# Nanobody mutations at the interface with a head-tail adaptor protein

Target, a head-tail adaptor protein from Alphaproteobacteria (possibly a single domain of it): MIGNLRNRIELLAASRTVDAGGGAAVGYGVAASMWARVERLPSTTGLAGDRNVRLRRAAASIRRRADLAPGDRFRFDGVDYEIMSIEDDAADRHRVLLIGEEAAP

Starting binder, a 118-residue nanobody (VHH): EVQLVESGGGLVQPGGSLRLSCAASDYIFRSYVMGWYRQAPGKGREFVAAINIIGDTEYADSVKGRFTISRDNSKNTVYLQMNSLRAEDTAVYYCAARRGLSREFPYWGQGTQVTVSS

Structure prediction before any mutation:
């Protein structure tokens, strides 16, 4: 209970630029830092080419805010997670739950 | 392809009401923060209201208590109910889809005119 807000996370914003070949490049930079309750979830299987790889998953509970969308990222303990969904936190109506999967490099 | 389709603008007397609608494709509606922006003659475009995919809302101070943004997930449509309209609400109103934290606006509607006068 007391440790529920011990974790620091960073929210990451995408930025899109035109590269030298005329295509679009996507990078991620830190937009905010905050306390969160983070729970590691069972990993899932993804693909790197034709190989199966394990992707880490995490749920981060943060204070409610209206400016996040799927595709934003959060960083926790050195790992970047893509936000797959945003849900109400059933334990606290003032918080939202960010469901993340490890972002591909 | 049609991405954002606005409707509901028009001429209304001071104190009156209008409801604007914005229909979006399913992908846009589920992936972006939907919102309304307006531009009065000779001014820059200003934020009016936004609603995220789980229904949390944000309003400009100038419209709080008079305007309500809402969403209907079965119709992929966002509404702006505008009550107690004033002359200063006269503007072209734009529906937009905004990315999350990057605050980029990849999709805009063409705009609908709202005119508040006698």
């Amino acid at each position: 209970m007391i440790g529920n807000l011990r974790n620091r996370i960073e929210l990451l914003a995408a930025s899109r630029t035109v590269d030298a070949g005329g295509g679009a490049a996507v990078g991620y930079g830190v937009a905010a830092s905050m306390w969160a309750r983070v729970e590691r979830l069972p990993s899932t299987t993804g693909l790197a080419g034709d190989r199966n790889v394990r992707l880490r998953r995490a749920a981060a509970s943060i204070r409610r805010r209206a400016d996040l969308a799927p595709g934003d990222r959060f960083r926790f303990d050195g790992v970047d997670y893509e936000i797959m969904s945003i849900e109400d936190d059933a334990a606290d109506r003032h918080r939202v739950l960010l469901i993340g999967e490890e972002a591909a490099p | 392809e049609v991405q954002l389709v606005e409707s509901g603008g028009g001429l209304v007397q001071p104190g009156g009401s209008l409801r604007l609608s914005c229909a979006a494709s399913d992908y846009i509606f589920r992936s972006y923060v939907m919102g309304w922006y307006r531009q009065a003659p000779g001014k820059g475009r200003e934020f009016v209201a936004a609603i995220n995919i789980i229904g949390d809302t944000e309003y400009a101070d100038s419209v709080k208590g008079r305007f309500t943004i809402s969403r209907d997930n079965s119709k992929n449509t966002v509404y702006l109910q505008m009550n107690s309209l004033r002359a200063e609400d006269t503007a072209v109103y734009y529906c937009a889809a905004r990315r999350g934290l990057s605050r980029e606006f990849p999709y805009w509607g063409q705009g609908t005119q709202v005119t508040v006068s006698s």

The site comprised the target's R64–P70 loop and nearby strand residues, including L11–A14, R16, D72 and I86–D88. Residues are numbered sequentially along each chain, not by an antibody scheme. All structures and binding outcomes here are predictions, with no affinity measurements behind them.

In CDR2 of the starting binder, N52 lay against target A66, I53 against P70 and I54 against I86, while D56 touched A66 and formed a salt bridge with R64. In CDR3, L101 sat among target L11, A13, L68 and D72, with a backbone hydrogen bond to D72. Target R16 formed a salt bridge with binder E104 and also lay against the like-charged binder R99. Each mutant was made from, and compared with, the best design so far.

## CDR3 and the target's L11–R16 strand

The double mutant R98V/L101I was predicted to weaken binding. Binder R98 had only grazed target A66 and D67, and valine made no lasting contact. I101 kept the leucine's contacts with target L11, A13 and L68 and its hydrogen bond to D72. It no longer packed against D72, but reached target A31 and formed a backbone hydrogen bond with D67. Elsewhere, binder V33 met target D67, N52 bonded to the R65 backbone and S102 met A14, while R99 left R16. These mostly added contacts did not explain the loss, and neither mutation could be blamed individually.

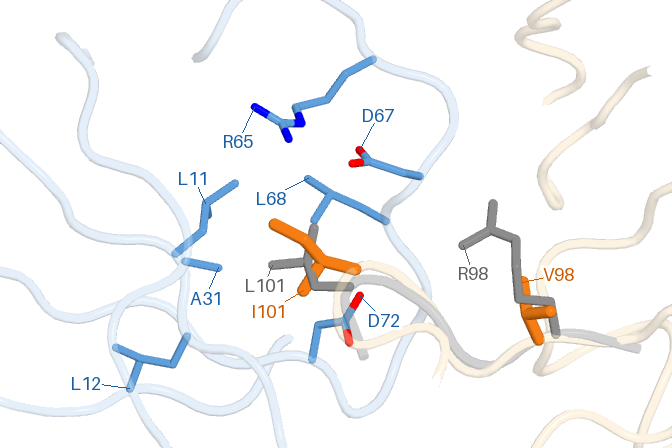
L101I and R98V near target L11, D67, L68 and D72, with old side chains in gray, new ones in orange and target residues in blue. Here and below, any dashes link polar atoms that lie close in one sampled model; the text counts only contacts that most of the models share.

E104Y was predicted to be severely damaging. The glutamate had paired with target R16, and the tyrosine mutant could not be placed on the target with confidence. Removing a negative charge near both target R16 and binder R99 may have left their repulsion unbalanced, although no reliable structure was available to support this.

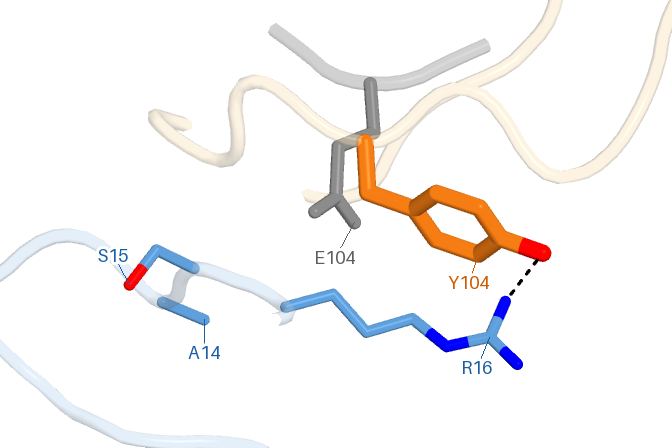
E104Y beside target A14, S15 and R16.

## CDR1 and CDR2 around target P70 and I86

I53V, in CDR2, was predicted to strengthen binding. Valine rested on target P70 as isoleucine had, and in CDR3, S102 gained a contact with target A14. Valine retains the branched, nonpolar character suited to a proline ring but is one carbon smaller, which may have let the binder settle more closely. This mutant became the best design so far.

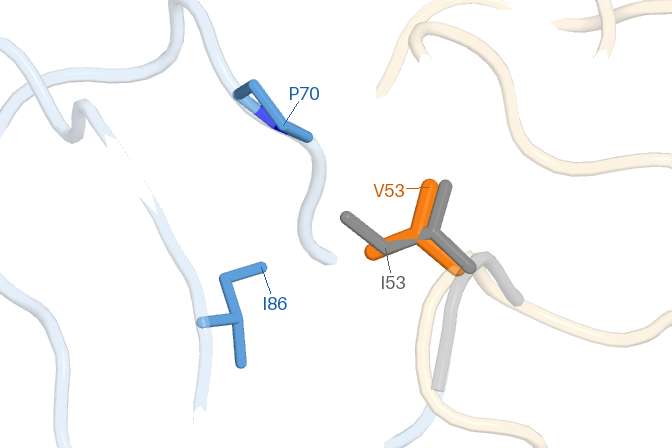
I53V with target P70 and I86.

Adding S31N/P106K was expected to give a stronger binder. In CDR1, asparagine brushed target A69 and P70 just as serine had, and neither proline nor lysine at CDR3 position 106 had a persistent target contact. The new interaction lay elsewhere, in a hydrogen bond between the backbones of binder L101 and target D67. An indirect effect on loop shape was plausible, but the contributions of the mutations could not be separated. Both were carried forward.

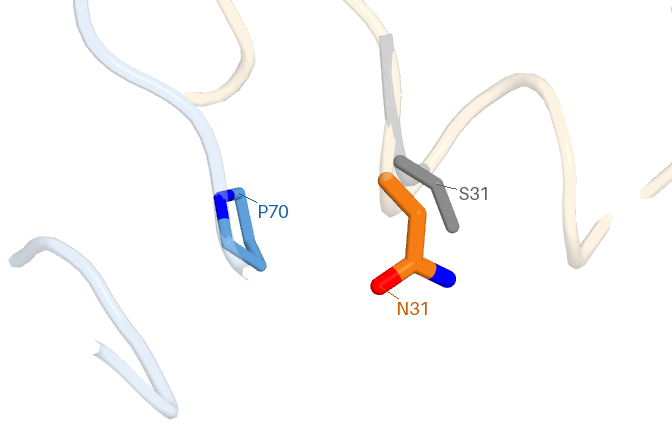
S31N near target P70.

N31G/V53I was predicted to weaken binding greatly. Glycine preserved the marginal contact of position 31 with target A69 and P70. Binder V53 by now touched both P70 and I86, whereas the restored isoleucine touched only P70. The result agreed with the earlier preference for valine, though added CDR1 flexibility from glycine might also have contributed. The pair was not retained.

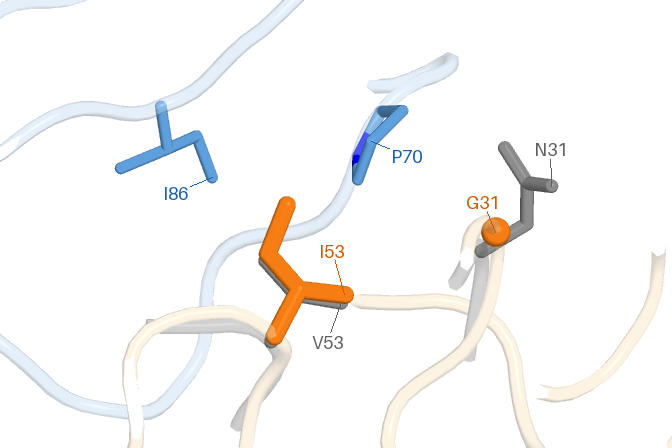
V53I and N31G with target P70 and I86.

At the neighboring CDR2 position, I54H was expected to produce a much weaker binder. Isoleucine had extended across target I86, E87 and D88, but histidine kept only the I86 contact. A flat, polar ring probably fitted this stretch of strand less well than a branched aliphatic side chain.

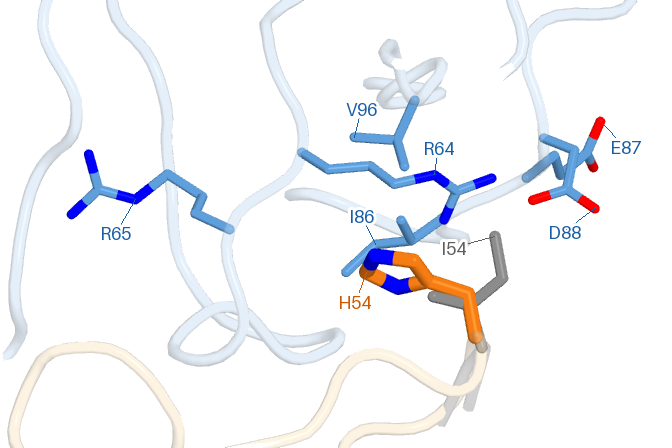
I54H among target R64, I86, E87, D88 and V96.

The I54V mutation was predicted to be advantageous. Valine stayed against target I86 and E87 and gave up D88. Since histidine had also lost D88, that loss alone could not explain either outcome. A compact nonpolar group appeared to suit I86 and the adjoining strand best. The best design so far now carried I54V alongside I53V, S31N and P106K.

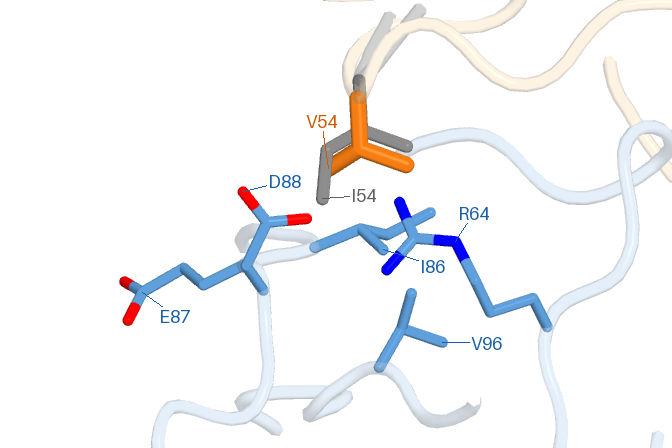
I54V with target I86, E87, D88 and the nearby R64 and V96.

## The edges of the interface

E104Y, tested again on this background, was predicted to be highly damaging. Binder E104 had by this stage only a faint contact with target R16, and tyrosine packed against that arginine. The added contact evidently did not make up for the glutamate. Loss of a salt bridge could not be the whole explanation for the two E104Y results, so the negative charge may have acted over a longer range or helped to organize the arginine-rich CDR3.

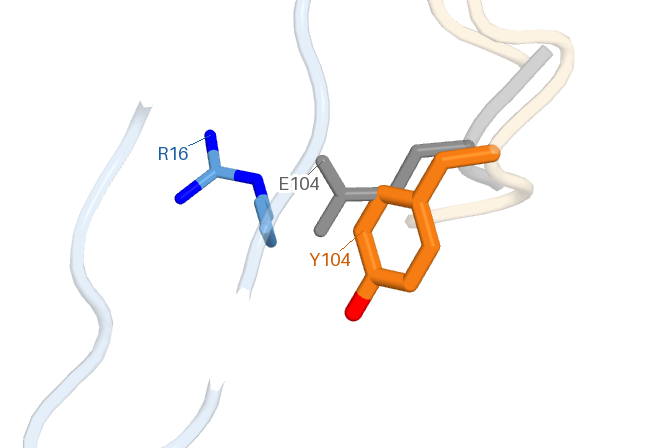
E104Y next to target R16.

A weaker binder was expected from V53F. Valine had touched target P70 and I86, whereas phenylalanine held no stable contact with the target. The ring was probably too large for the space between them. Together with the isoleucine results, this suggested that size mattered here as well as hydrophobicity.

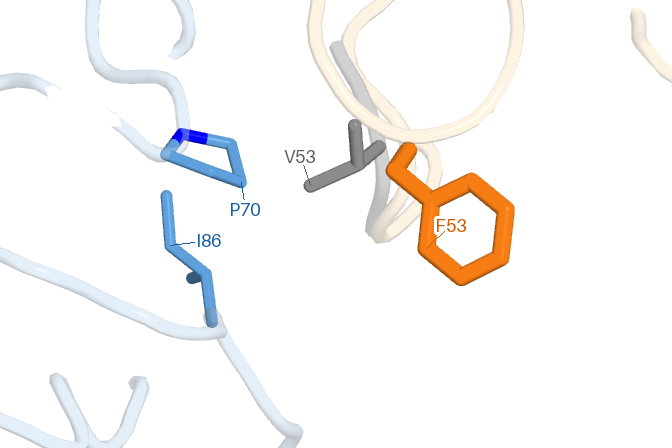
V53F with target P70 and I86.

In CDR1, R30F was predicted to be tolerated, leaving binding essentially unchanged. Arginine and phenylalanine each made only glancing contact with target P70, so neither the charge nor the aromatic ring seemed to have a partner. The best design so far kept R30.

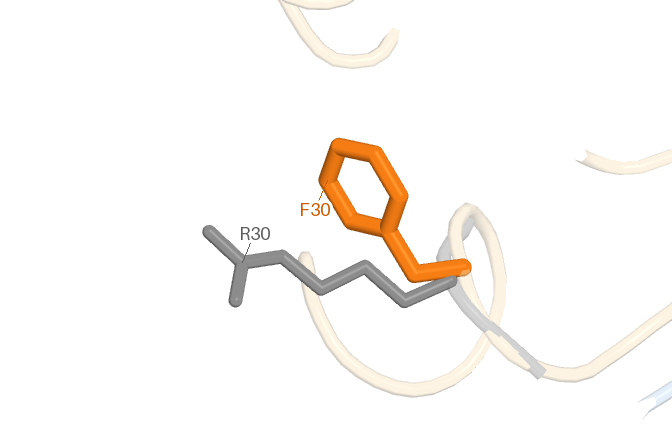
R30F, with no target residue close enough to be drawn.

The CDR3 mutation R103N was predicted to weaken binding sharply. Arginine had just reached target D67, and asparagine had no sustained contact. So light a contact did not readily account for the size of the effect. The arginine may have supplied electrostatic attraction to D67 or supported the conformation of its own loop.

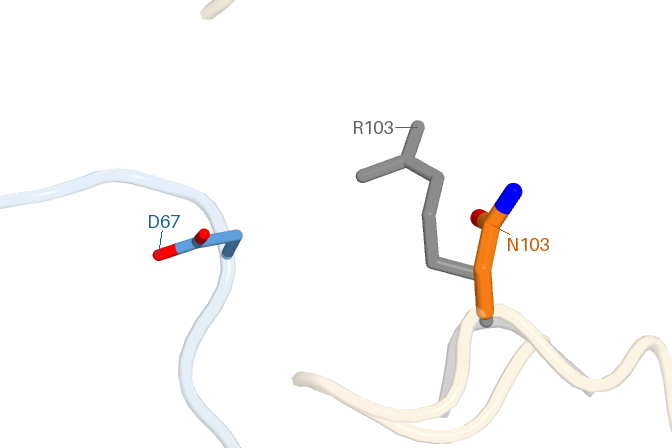
R103N near target D67.

## The CDR3 tip and the CDR1 flank

N31G/S102R was expected to be a far weaker binder. Position 31 of the binder again only skimmed target A69 and P70. S102 had sat against target A14, whereas arginine lay against target A31 and hydrogen-bonded to its backbone. The long side chain may not have fitted where serine did, but the accompanying N31G prevented assigning the loss to S102R alone.

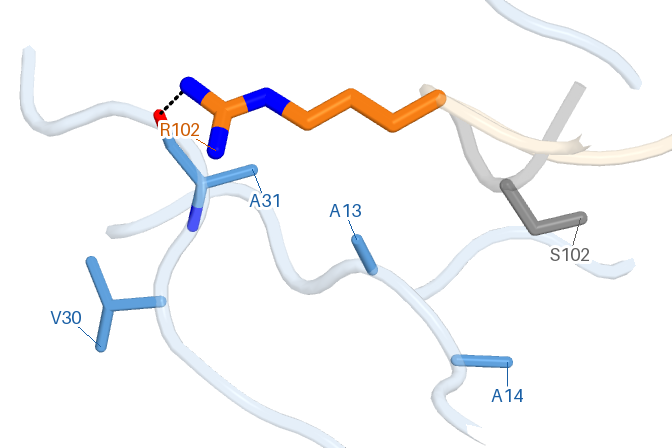
S102R with target A13, A14, V30 and A31.

For G100K, the predicted effect was severely damaging. Binder G100 had passed close to target D67, L68, A69 and D72 with little direct contact, and the lysine mutant yielded no reliable binding orientation. Even with acidic residues nearby, there may have been no room for a side chain. Alternatively, the loop may have needed backbone angles that glycine adopts most easily.

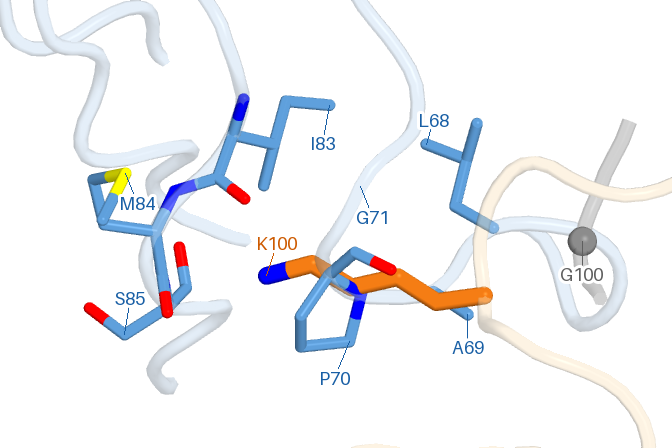
G100K, laid onto the earlier design's pose, near target L68, A69, P70, G71 and I83–S85.

L101H was predicted to cause a large loss of binding strength. Histidine preserved the backbone hydrogen bonds to target D67 and D72 and still touched those residues and A13. However, it exchanged the leucine's contacts with L11 and L68 for one with L12. The backbone bonds therefore seemed insufficient without a nonpolar side chain seated between L11 and L68. I101 had reached both in the earlier double mutant, so its effect alone remained an open question.

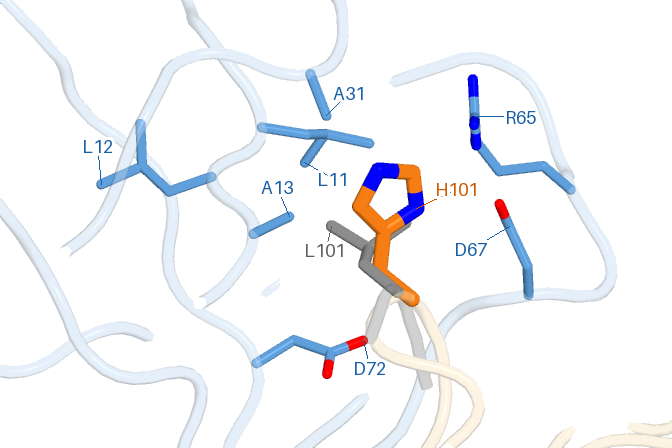
L101H among target L11, L12, A13, D67 and D72.

R30S was predicted to be tolerated, with no appreciable change in binding, and was not carried forward. Serine, like arginine, hardly touched target P70. Charged, aromatic and small polar residues had all behaved alike at this binder position, as would be expected at the fringe of an interface.

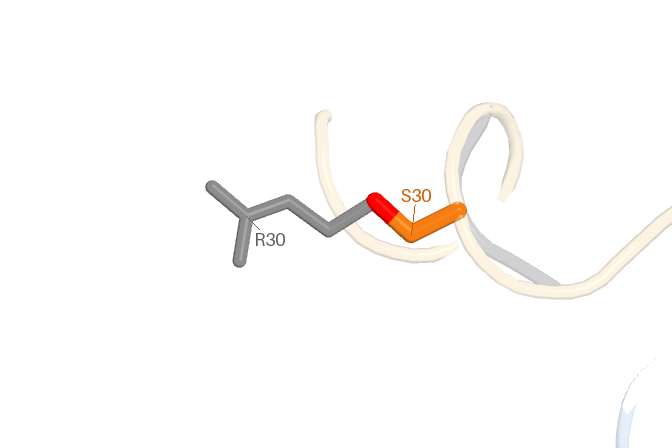
R30S, where no target residue lies near enough to be shown.

A much weaker binder was expected with S102K. Lysine lay against target A13 in place of the serine's contact with A14, and binder R99 gained a hydrogen bond to the backbone of target P70. This single mutation showed that a long, basic residue at 102 was enough for a large predicted loss, consistent with the S102R double mutant. The alanine-lined surface offered no charge partner and probably suited a small side chain.

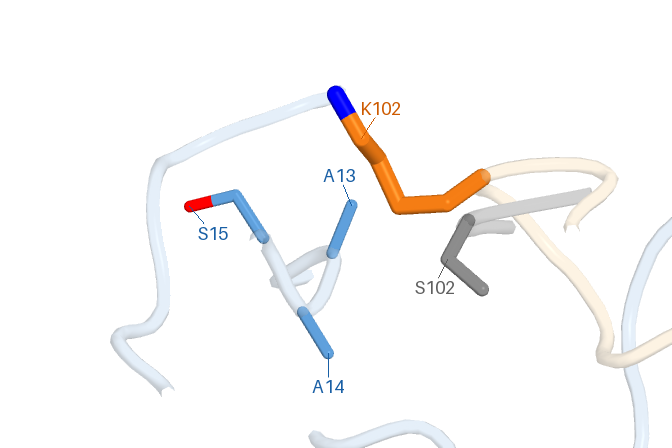
S102K beside target A13, A14 and S15.

N31T was predicted to be strongly damaging. Threonine and asparagine both made only slight contact with target A69 and P70, so the contacts did not explain the result. Both mutants containing N31G had also fared poorly, albeit with other changes present. Asparagine may have supported a CDR1 conformation that threonine did not.

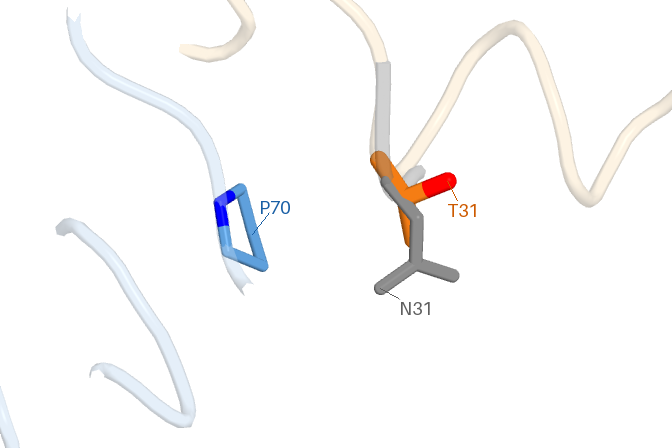
N31T near target P70.

## What the target favors in a binder

The best design overall combined S31N, I53V, I54V and P106K. It had a confidently modelled interface and was expected to be a much stronger binder than the starting nanobody.

Its sequence was: EVQLVESGGGLVQPGGSLRLSCAASDYIFRNYVMGWYRQAPGKGREFVAAINVVGDTEYADSVKGRFTISRDNSKNTVYLQMNSLRAEDTAVYYCAARRGLSREFKYWGQGTQVTVSS

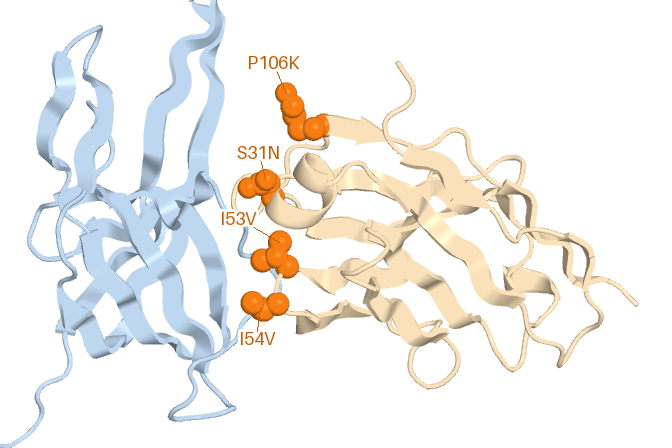
The final complex, with the target in pale blue, the binder in pale orange and side chains that differ from the start as orange spheres.

The predictions favored small, branched, nonpolar residues in CDR2, with V53 against target P70 and I86, and V54 against I86 and E87. Isoleucine was less favorable at both positions, as were phenylalanine at 53 and histidine at 54. Beside them, binder N52 bonded to the target R65 backbone and D56 paired with R64. Both also touched A66, but neither was mutated, so their importance was inferred from structure alone.

In CDR3, the predictions favored leucine at 101, filling the nonpolar patch of target L11, A13 and L68 while its backbone bonded to D67 and D72. Its neighbors were best left small, with glycine at 100 and serine at 102 against target A14. They also favored keeping binder R103, E104 and N31 despite their sparse contacts, whereas position 30 accepted each substitution tested. K106 was supported only in combination with N31.

The main changes to avoid, on these predictions, were larger side chains at 53 and 54, a polar ring at 101, long basic residues at 100 or 102, threonine at 31, and loss of the charged residues at 103 and 104.